User: The target is phosphoheptose isomerase.

Target sequence: MSAIRLKTHRVEKPWGRHTLWPGFPDPAPEGDPVGEVWFQTLDGSEPDLLVKYLFTSEKLSIQVHPDDEAARASGYPRGKDEAWVILAAEPDSTIALGTVKPLTGDELRAAALDGSIEHLVDWKPAKAGDVIYSPARTVHAIGAGLTLVEVQQNVDLTYRLYDYGRPRELHLTDGVAVSDAVPFAVEDKSVVVAPGRTILCEGGKFVLERWSWDGERSVTLPADRPGLFIPVTGSGTIDGAAWEAGECWAVDGGAAISVAPGADILFSYPGPERLEF

Starting binder: GPPTLHEVIQAANQVASSMDSPQLRYRMRDLRRADSSDSVDDEEVREMLREVLQALEEQGGIEEVIRRLRERRQ

Predicted complex (target, then binder):
């Protein structure tokens, strides 16, 4: 049974931002902007889930990720379901999710080649507090002006369908093959299940929940469902060690967690169903 | 025509995943992350790929990468 603070890795991106979430040092104004903060194991092992912060000043490519079956056929250990928790959004920020109407694979490919895909994906308004579970095979794009936490199945496989004329390789054959080019309904599935405990996403590859309780509680986890403790704000202890906002801790078997009042915490573990703790 | 960048990376990943080399696996992971990211241009990805291919050549994996690329393009 252990709780271990993951290594923080900052990634500079031209599409990143110079003003980050509180608790992350802002890059120098004349330096490169930060696009991502990744949380990695110290020994380089690849657990089932990966957590990142993303900070966008430009829209990212229209892309898709394979499900488990397609990823394994390509020699990868798993597909890439993901969830986004929007922490901050500029007024005109959007996220594309699905297409405005059903498209065949041939229609999707043609739209990617002639650029009409930019207007055939469904750009939806994004605001602070939004939570989205985007399963594999969903055509999507993260827009500009966002600060978000991403929880995902841990694989680095993206099929880029369209990149707005930027000089990066597109992956149309593999991407179209794994795409469900259909409308996507964003549903608020949040469920308060106990005081200070809200399930944000469940039923898929992982459960994501939000904690707003304070004081001391213990969590117990099955051996095959290790958790990720993601304090967005606040402070406290985990198994007696101090934690701070902007960290991410891997929890194996369980932990005793102390939370000071006013904290905002995310907790995630493999799905499909919520744990009783 | 020549293989695409993404095709070479997938072939290298398949070969690297079967080898018992932690350092090669770390390099391959960094390459996959770079390739899957919108922020890294193709030239940076190509340089990281060259490093991975050099490591594969030194450790005896390059022939299998070439074989997989030939099969993929058939």
């Amino acid at each position: 049974m252990s709780a271990i603070r993951l290594k923080t890795h900052r990634v500079e991106k031209p599409w990143g931002r110079h003003t980050l979430w509180p608790g992350f040092p802002d890059p120098a104004p004349e330096g490169d902007p930060v696009g991502e903060v990744w949380f990695q194991t110290l020994d380089g092992s690849e657990p089932d889930l990966l957590v990142k912060y993303l900070f966008t000043s430009e829209k990212l490519s229209i892309q898709v990720h394979p499900d488990d079956e397609a990823a394994r056929a390509s020699g990868y250990p798993r597909g890439k379901d993901e969830a986004w928790v929007i922490l901050a959004a500029e007024p005109d920020s959007t996220i594309a999710l699905g297409t405005v109407k059903p498209l065949t694979g041939d229609e999707l490919r043609a739209a990617a080649l002639d650029g009409s895909i930019e207007h055939l994906v469904d750009w939806k308004p994004a605001k602070a507090g939004d939570v989205i579970y985007s399963p594999a095979r969903t055509v999507h794009a993260i827009g500009a002006g966002l600060t978000l936490v991403e929880v995902q199945q841990n694989v680095d496989l993206t099929y880029r369908l369209y990149d707005y004329g930027r000089p990066r390789e597109l992956h149309l054959t593999d991407g179209v093959a794994v795409s469900d080019a259909v409308p996507f309904a964003v549903e608020d599935k949040s469920v308060v299940v106990a005081p200070g405990r809200t399930i944000l996403c469940e039923g898929g590859k992982f459960v994501l929940e939000r904690w707003s309780w304070d004081g001391e509680r213990s969590v117990t986890l099955p051996a095959d469902r290790p958790g990720l403790f993601i304090p967005v704000t606040g402070s406290g202890t985990i198994d007696g060690a101090a934690w701070e906002a902007g960290e991410c801790w891997a929890v194996d078997g369980g932990a005793a967690i102390s939370v000071a009042p006013g904290a905002d915490i995310l907790f995630s573990y493999p799905g499909p169903e919520r744990l009783e703790f | 025509g020549p293989p695409t960048l993404h095709e070479v990376i997938q072939a290298a990943n398949q070969v690297a995943s079967s080898m018992d080399s932690p350092q090669l696996r770390y390099r391959m992971r960094d390459l996959r992350r770079a390739d899957s990211s919108d922020s890294v241009d193709d030239e940076e990805v190509r340089e990281m790929l060259r490093e991975v291919l050099q490591a594969l050549e030194e450790q005896g994996g390059i022939e299998e990468v070439i074989r997989r690329l030939r099969e993929r393009r058939q």

Expert: All structures and outcomes here are a model's predictions, plausible but untested by measurement.

User: The first candidate changes binder Arg33 to Tyr. In the second helix, this arginine packs against target Trp38 and Asp156, forming a salt bridge with the latter. How does predicted binding shift, if at all?

Expert: It shifts downward, and no reliable pose emerges. Losing the charge pair may matter in this setting. The starting binder remains the template, the best design so far.

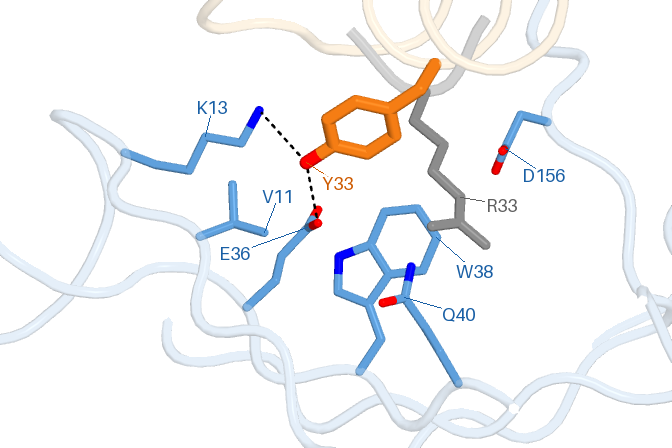
Arg33 to Tyr near target Trp38 and Asp156, with the old side chain gray, the new orange and target residues blue. These views use one predicted model apiece and draw its polar contacts as dashes; a bond that most other predictions lack is treated as absent in the text.

User: Do His6 to Thr, Val40 to Asp and Asp42 to Tyr favour predicted binding or disfavour it? His6, in the first helix, rests on target Tyr159 and His171. Loop residue Val40 grazes target Lys13 and Arg168, and Asp42 contacts target Arg168 and Glu169.

Expert: They strongly disfavour it, leaving the placement uncertain. Lost ring packing could contribute, but the effects cannot be separated.

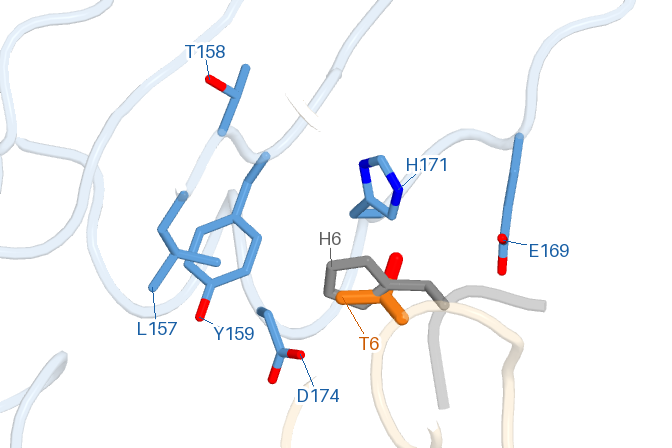
His6 to Thr near target Tyr159 and His171.

User: Weaker or stronger in the model: Gln10 to Asn, Gln14 to Asn and Arg29 to Leu? Gln10 brushes target Tyr76 and Tyr159, Gln14 hydrogen-bonds to target Ser74's backbone, and Arg29 skims target Glu46 and Asp156.

Expert: Much weaker, with no dependable pose. Shorter amides may fall short of their partners, and leucine offers the acids no charge.

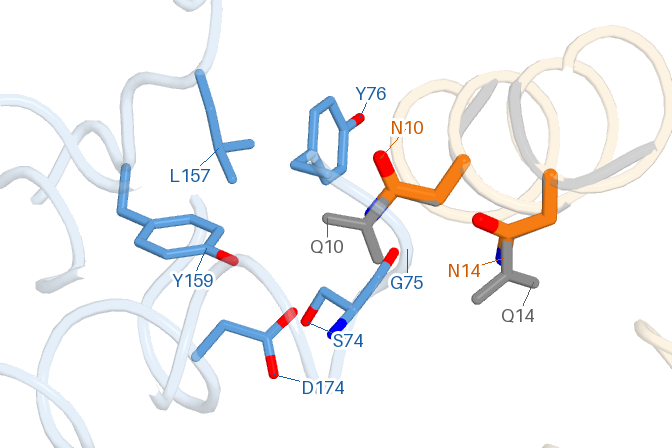
Gln10 to Asn and Gln14 to Asn near target Ser74 and Tyr76, overlaid on the template's pose.

User: How does predicted binding shift with Arg33 to Leu, Ser37 to Phe and Asp38 to Glu? Arg33 pairs with target Asp156. In the loop, Ser37 hydrogen-bonds to target Lys13, while Asp38 bonds to target Ser61 and pairs with target Arg160.

Expert: Sharply downward, without a settled pose. Several polar contacts are disturbed together, so no single mutation takes the blame.

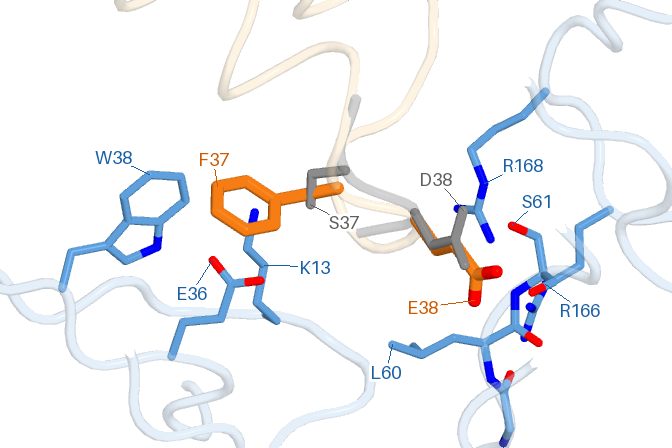
Asp38 to Glu and Ser37 to Phe near target Lys13 and Ser61, overlaid on the template's pose.

User: Does Asp38 to Trp alone favour modelled binding? The aspartate also packs against target Leu60.

Expert: It heavily disfavours it, and the model cannot place the binder convincingly. A bulky, neutral ring probably cannot replace a compact carboxylate between target Ser61 and Arg160.

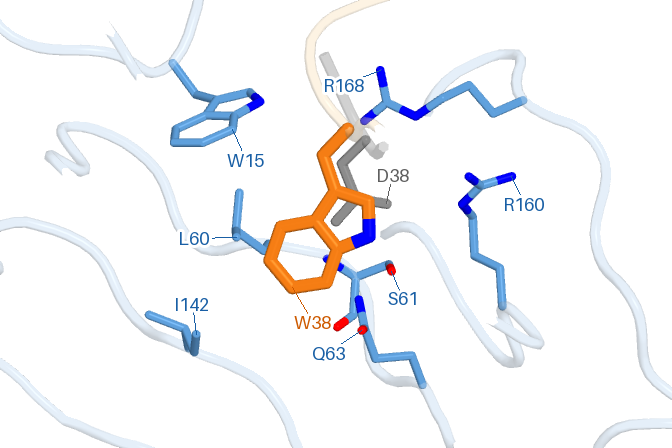
Asp38 to Trp near target Ser61 and Arg160, overlaid on the template's pose.

User: Is predicted binding weaker or stronger with Ser39 to Gly? This loop serine hydrogen-bonds to target Lys13 and lies against target Pro14 and Trp15.

Expert: Much stronger, making this the template. Glycine makes only light contact, but the backbones of binder Ala34, Asp35 and Ser37 gain hydrogen bonds to target Arg168, while Asp38's loses that link. Glycine's flexibility may let the loop settle around the arginine.

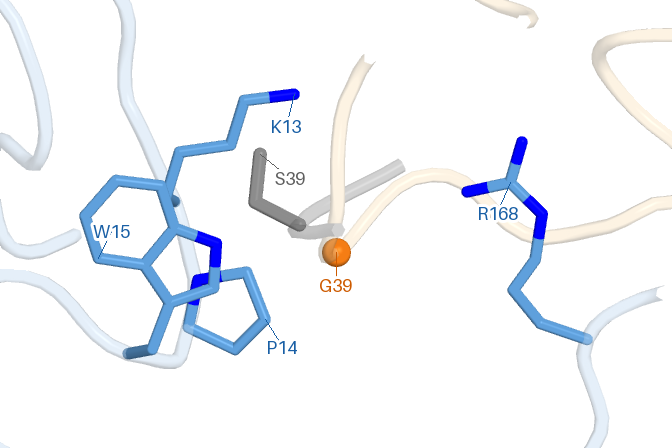
Ser39 to Gly near target Lys13, Pro14, Trp15 and Arg168.

User: Which way do Arg32 to Lys, Asp35 to Gln and Ser37 to Thr move predicted binding? Arg32 pairs with target Glu46 and packs on target Tyr76. The backbones of the other two bind target Arg160 and Arg168.

Expert: Far downward, with no trustworthy pose. Even these modest changes may upset the local geometry, though which matters is unclear.

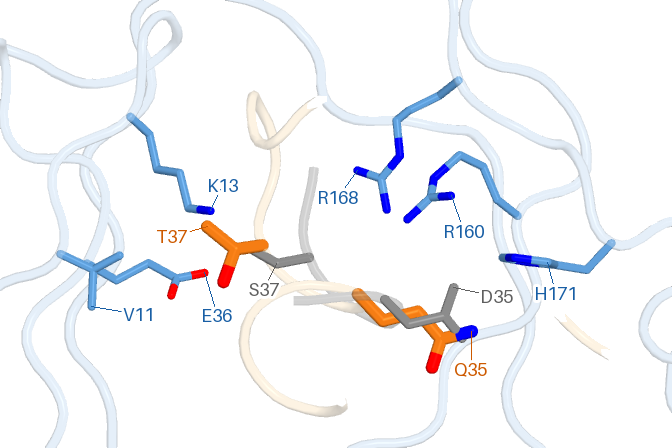
Ser37 to Thr and Asp35 to Gln near target Arg160 and Arg168, overlaid on the template's pose.

User: Does the model favour or disfavour Ser37 to Phe by itself, replacing the serine that bonds to target Lys13?

Expert: It strongly disfavours it and finds no clear placement. Phenylalanine lacks the hydroxyl and probably crowds this polar spot.

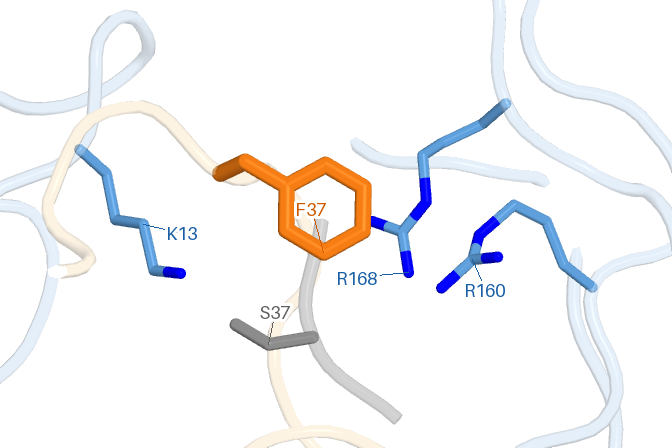
Ser37 to Phe near target Lys13, Arg160 and Arg168, overlaid on the template's pose.

User: Weaker or stronger, as computed: His6 to Ile, Gln10 to His and Ser36 to Glu? His6 packs on target Tyr159, Gln10 now hydrogen-bonds to it, and Ser36 sits against target Leu157 and Thr158.

Expert: Far weaker, and the pose is unresolved. Glutamate might be repelled by nearby target Asp156, but any of these mutations could be responsible.

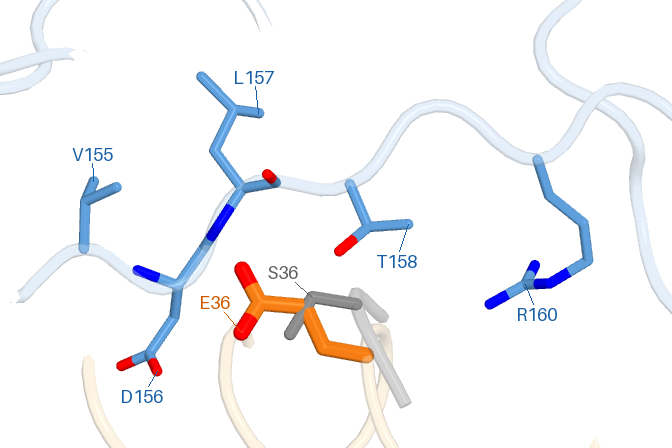
Ser36 to Glu near target Asp156, Leu157 and Thr158, overlaid on the template's pose.

User: How does predicted binding respond to Ser17 to Val, Arg29 to Lys and Arg33 to Tyr? Ser17 grazes target Gly75, Arg29 lightly contacts target Glu46, and Arg33 still pairs with target Asp156.

Expert: It shifts upward, and all three enter the template. Val17 stays peripheral, and Lys29 forms a salt bridge with target Glu46. Tyr33 packs on target Val11, Trp38 and Asp156 and hydrogen-bonds to target Glu36, using both ring and hydroxyl. Since tyrosine alone lost earlier, its value may depend on Gly39 or the accompanying mutations.

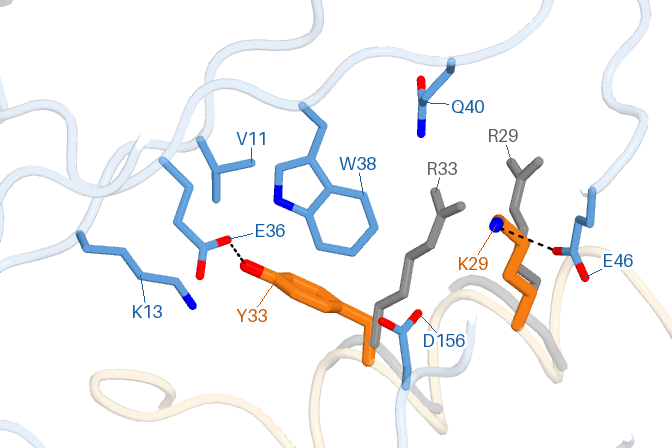
Arg33 to Tyr and Arg29 to Lys near target Glu36, Trp38 and Glu46.

User: Do Glu64 to Ala and Arg72 to Ile, in the fourth helix, favour predicted binding? Glu64 has no lasting target contact, and Arg72 pairs with target Asp174.

Expert: They favour it, and both are carried forward. Neither new residue steadily touches the target. Elsewhere, binder Gln10 and Gln14 engage target Ser74 and Arg32 pairs with target Glu46, while other contacts lapse. The benefit may be indirect; the contacts do not explain it.

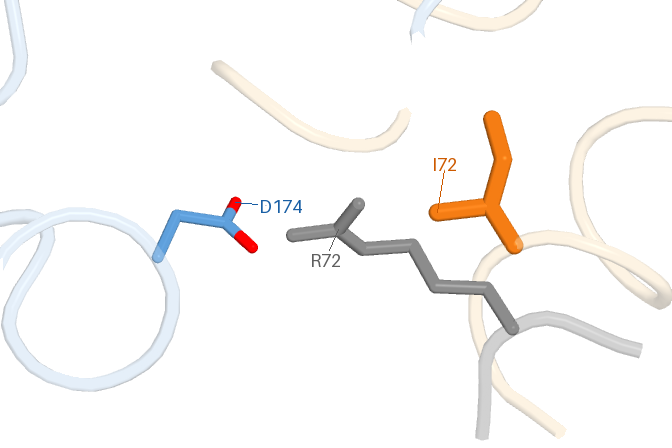
Arg72 to Ile near target Asp174.

User: Is modelled binding weaker or stronger with Ala34 to Ile? The alanine's backbone bonds to target Arg168.

Expert: Weaker. That bond survives and others appear, but binder Arg32 loses its salt bridge and Tyr33 leaves target Val11. The branched side chain may nudge the second helix.

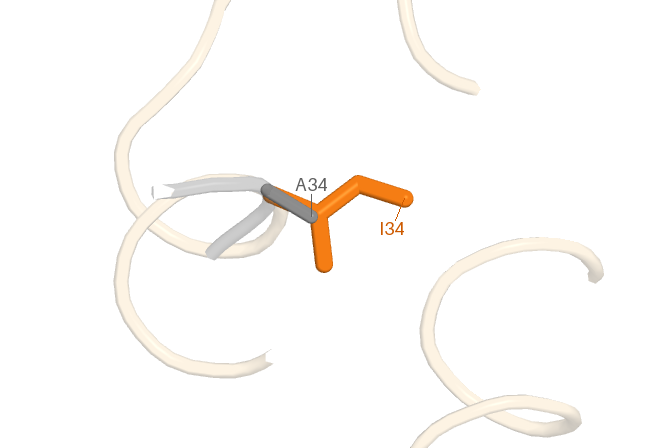
Ala34 to Ile, with no target residue close enough to draw.

User: How does His6 to Phe shift predicted binding? The histidine packs on target Tyr159 and His171, and its backbone bonds to target Glu169.

Expert: Downward. Phenylalanine keeps those contacts and adds target Leu157, while binder Gln10 leaves target Ser74. A smaller, polar ring may suit this site better.

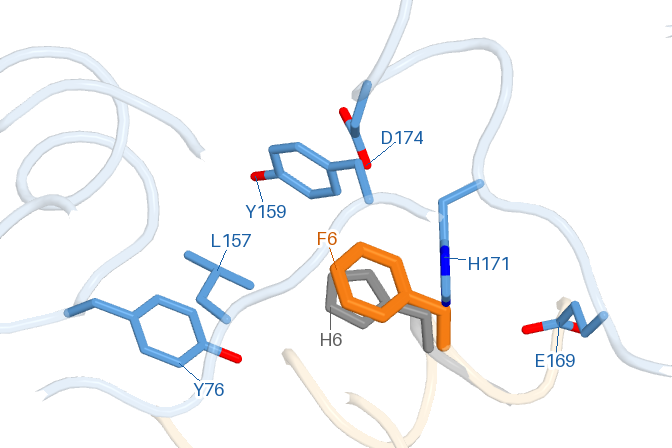
His6 to Phe near target Leu157, Tyr159 and His171.

User: Is Asp38 to Thr favoured or disfavoured in the predictions? The aspartate still holds target Ser61 and Arg160, and its backbone now bonds to target Lys13 and Trp15.

Expert: Strongly disfavoured, with no credible pose. Threonine is small and polar but neutral, suggesting the charge matters despite nearby target Asp163.

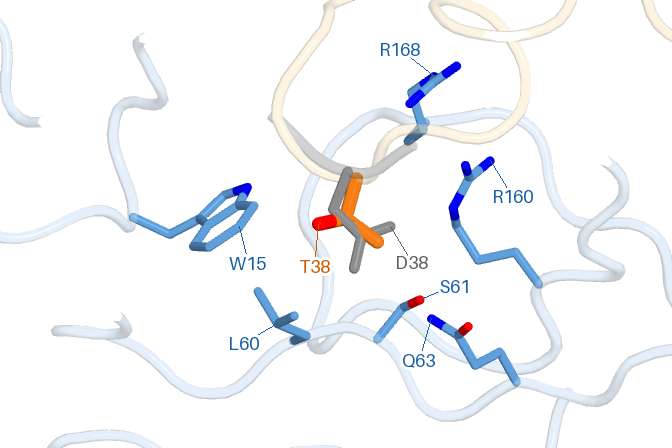
Asp38 to Thr near target Ser61 and Arg160, overlaid on the template's pose.

User: Weaker or stronger in the model: Tyr33 to Asn with Ser36 to Leu? Tyr33 contacts target Trp38 and Glu36, among others, and Ser36 nestles against target Asp156 and Leu157.

Expert: Much weaker, with the placement in doubt. Asparagine may lack the reach, or leucine may be too bulky.

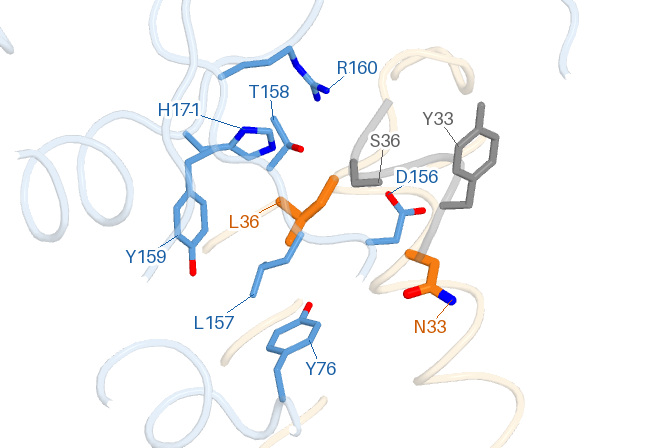
Ser36 to Leu and Tyr33 to Asn near target Asp156, Leu157 and Thr158.

User: Where does predicted binding go with His6 to Phe plus Val40 to Leu? His6 rests on target Tyr159 and His171, and Val40's backbone bonds to target Arg168.

Expert: Steeply downward. Phe6 again adds target Leu157 and Leu40 keeps the backbone bond, but the binder moves, and its Arg32 loses target Glu46 and Tyr76. Phe6 alone cost less, so leucine probably adds to the harm.

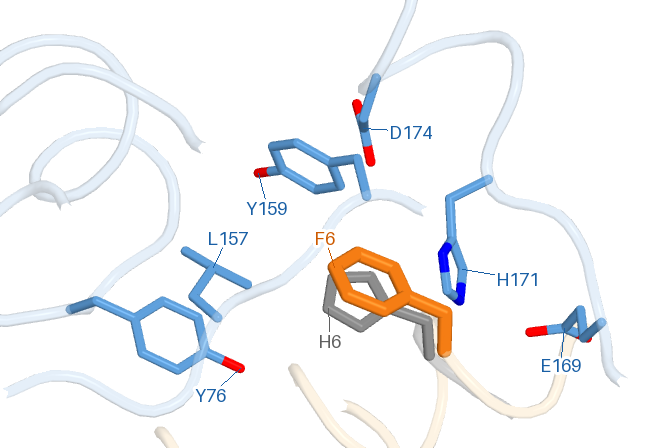
His6 to Phe near target Tyr159, Glu169 and His171.

User: Which design is best overall, and what does this target want?

Expert: The best carries Val17, Lys29, Tyr33, Gly39, Ala64 and Ile72. It has a confidently modelled interface and is predicted to bind far better than the start.

Its sequence: GPPTLHEVIQAANQVAVSMDSPQLRYRMKDLRYADSSDGVDDEEVREMLREVLQALEEQGGIEAVIRRLREIRQ

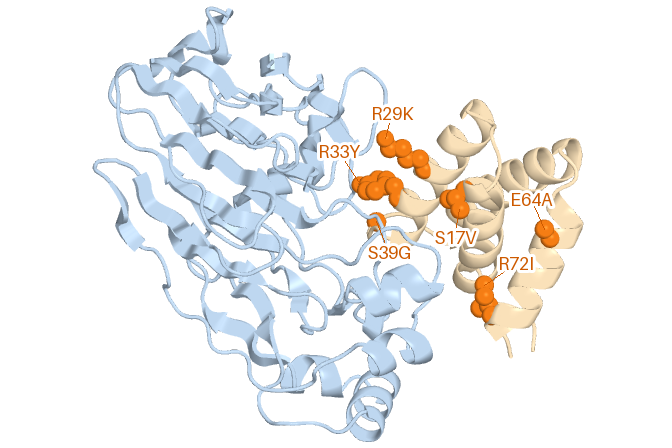
The final complex, target pale blue and binder pale orange, with changed side chains as orange spheres.

The predictions favour a binder loop with a short acid at position 38 for target Ser61 and Arg160, serine at 37 for target Lys13, and glycine at 39, with the surrounding backbone bonding to target Arg168. In the binder's second helix, they favour positive side chains at 29 and 32 facing target Glu46 and, in this context, tyrosine at 33 against target Trp38 and Glu36. Histidine suits binder position 6, beside target Tyr159 and His171, while the salt bridge to target Asp174 appears dispensable.

They argue against removing Asp38's charge, placing phenylalanine at 6 or 37, and adding bulk at 34 or, less certainly, at 36 and 40.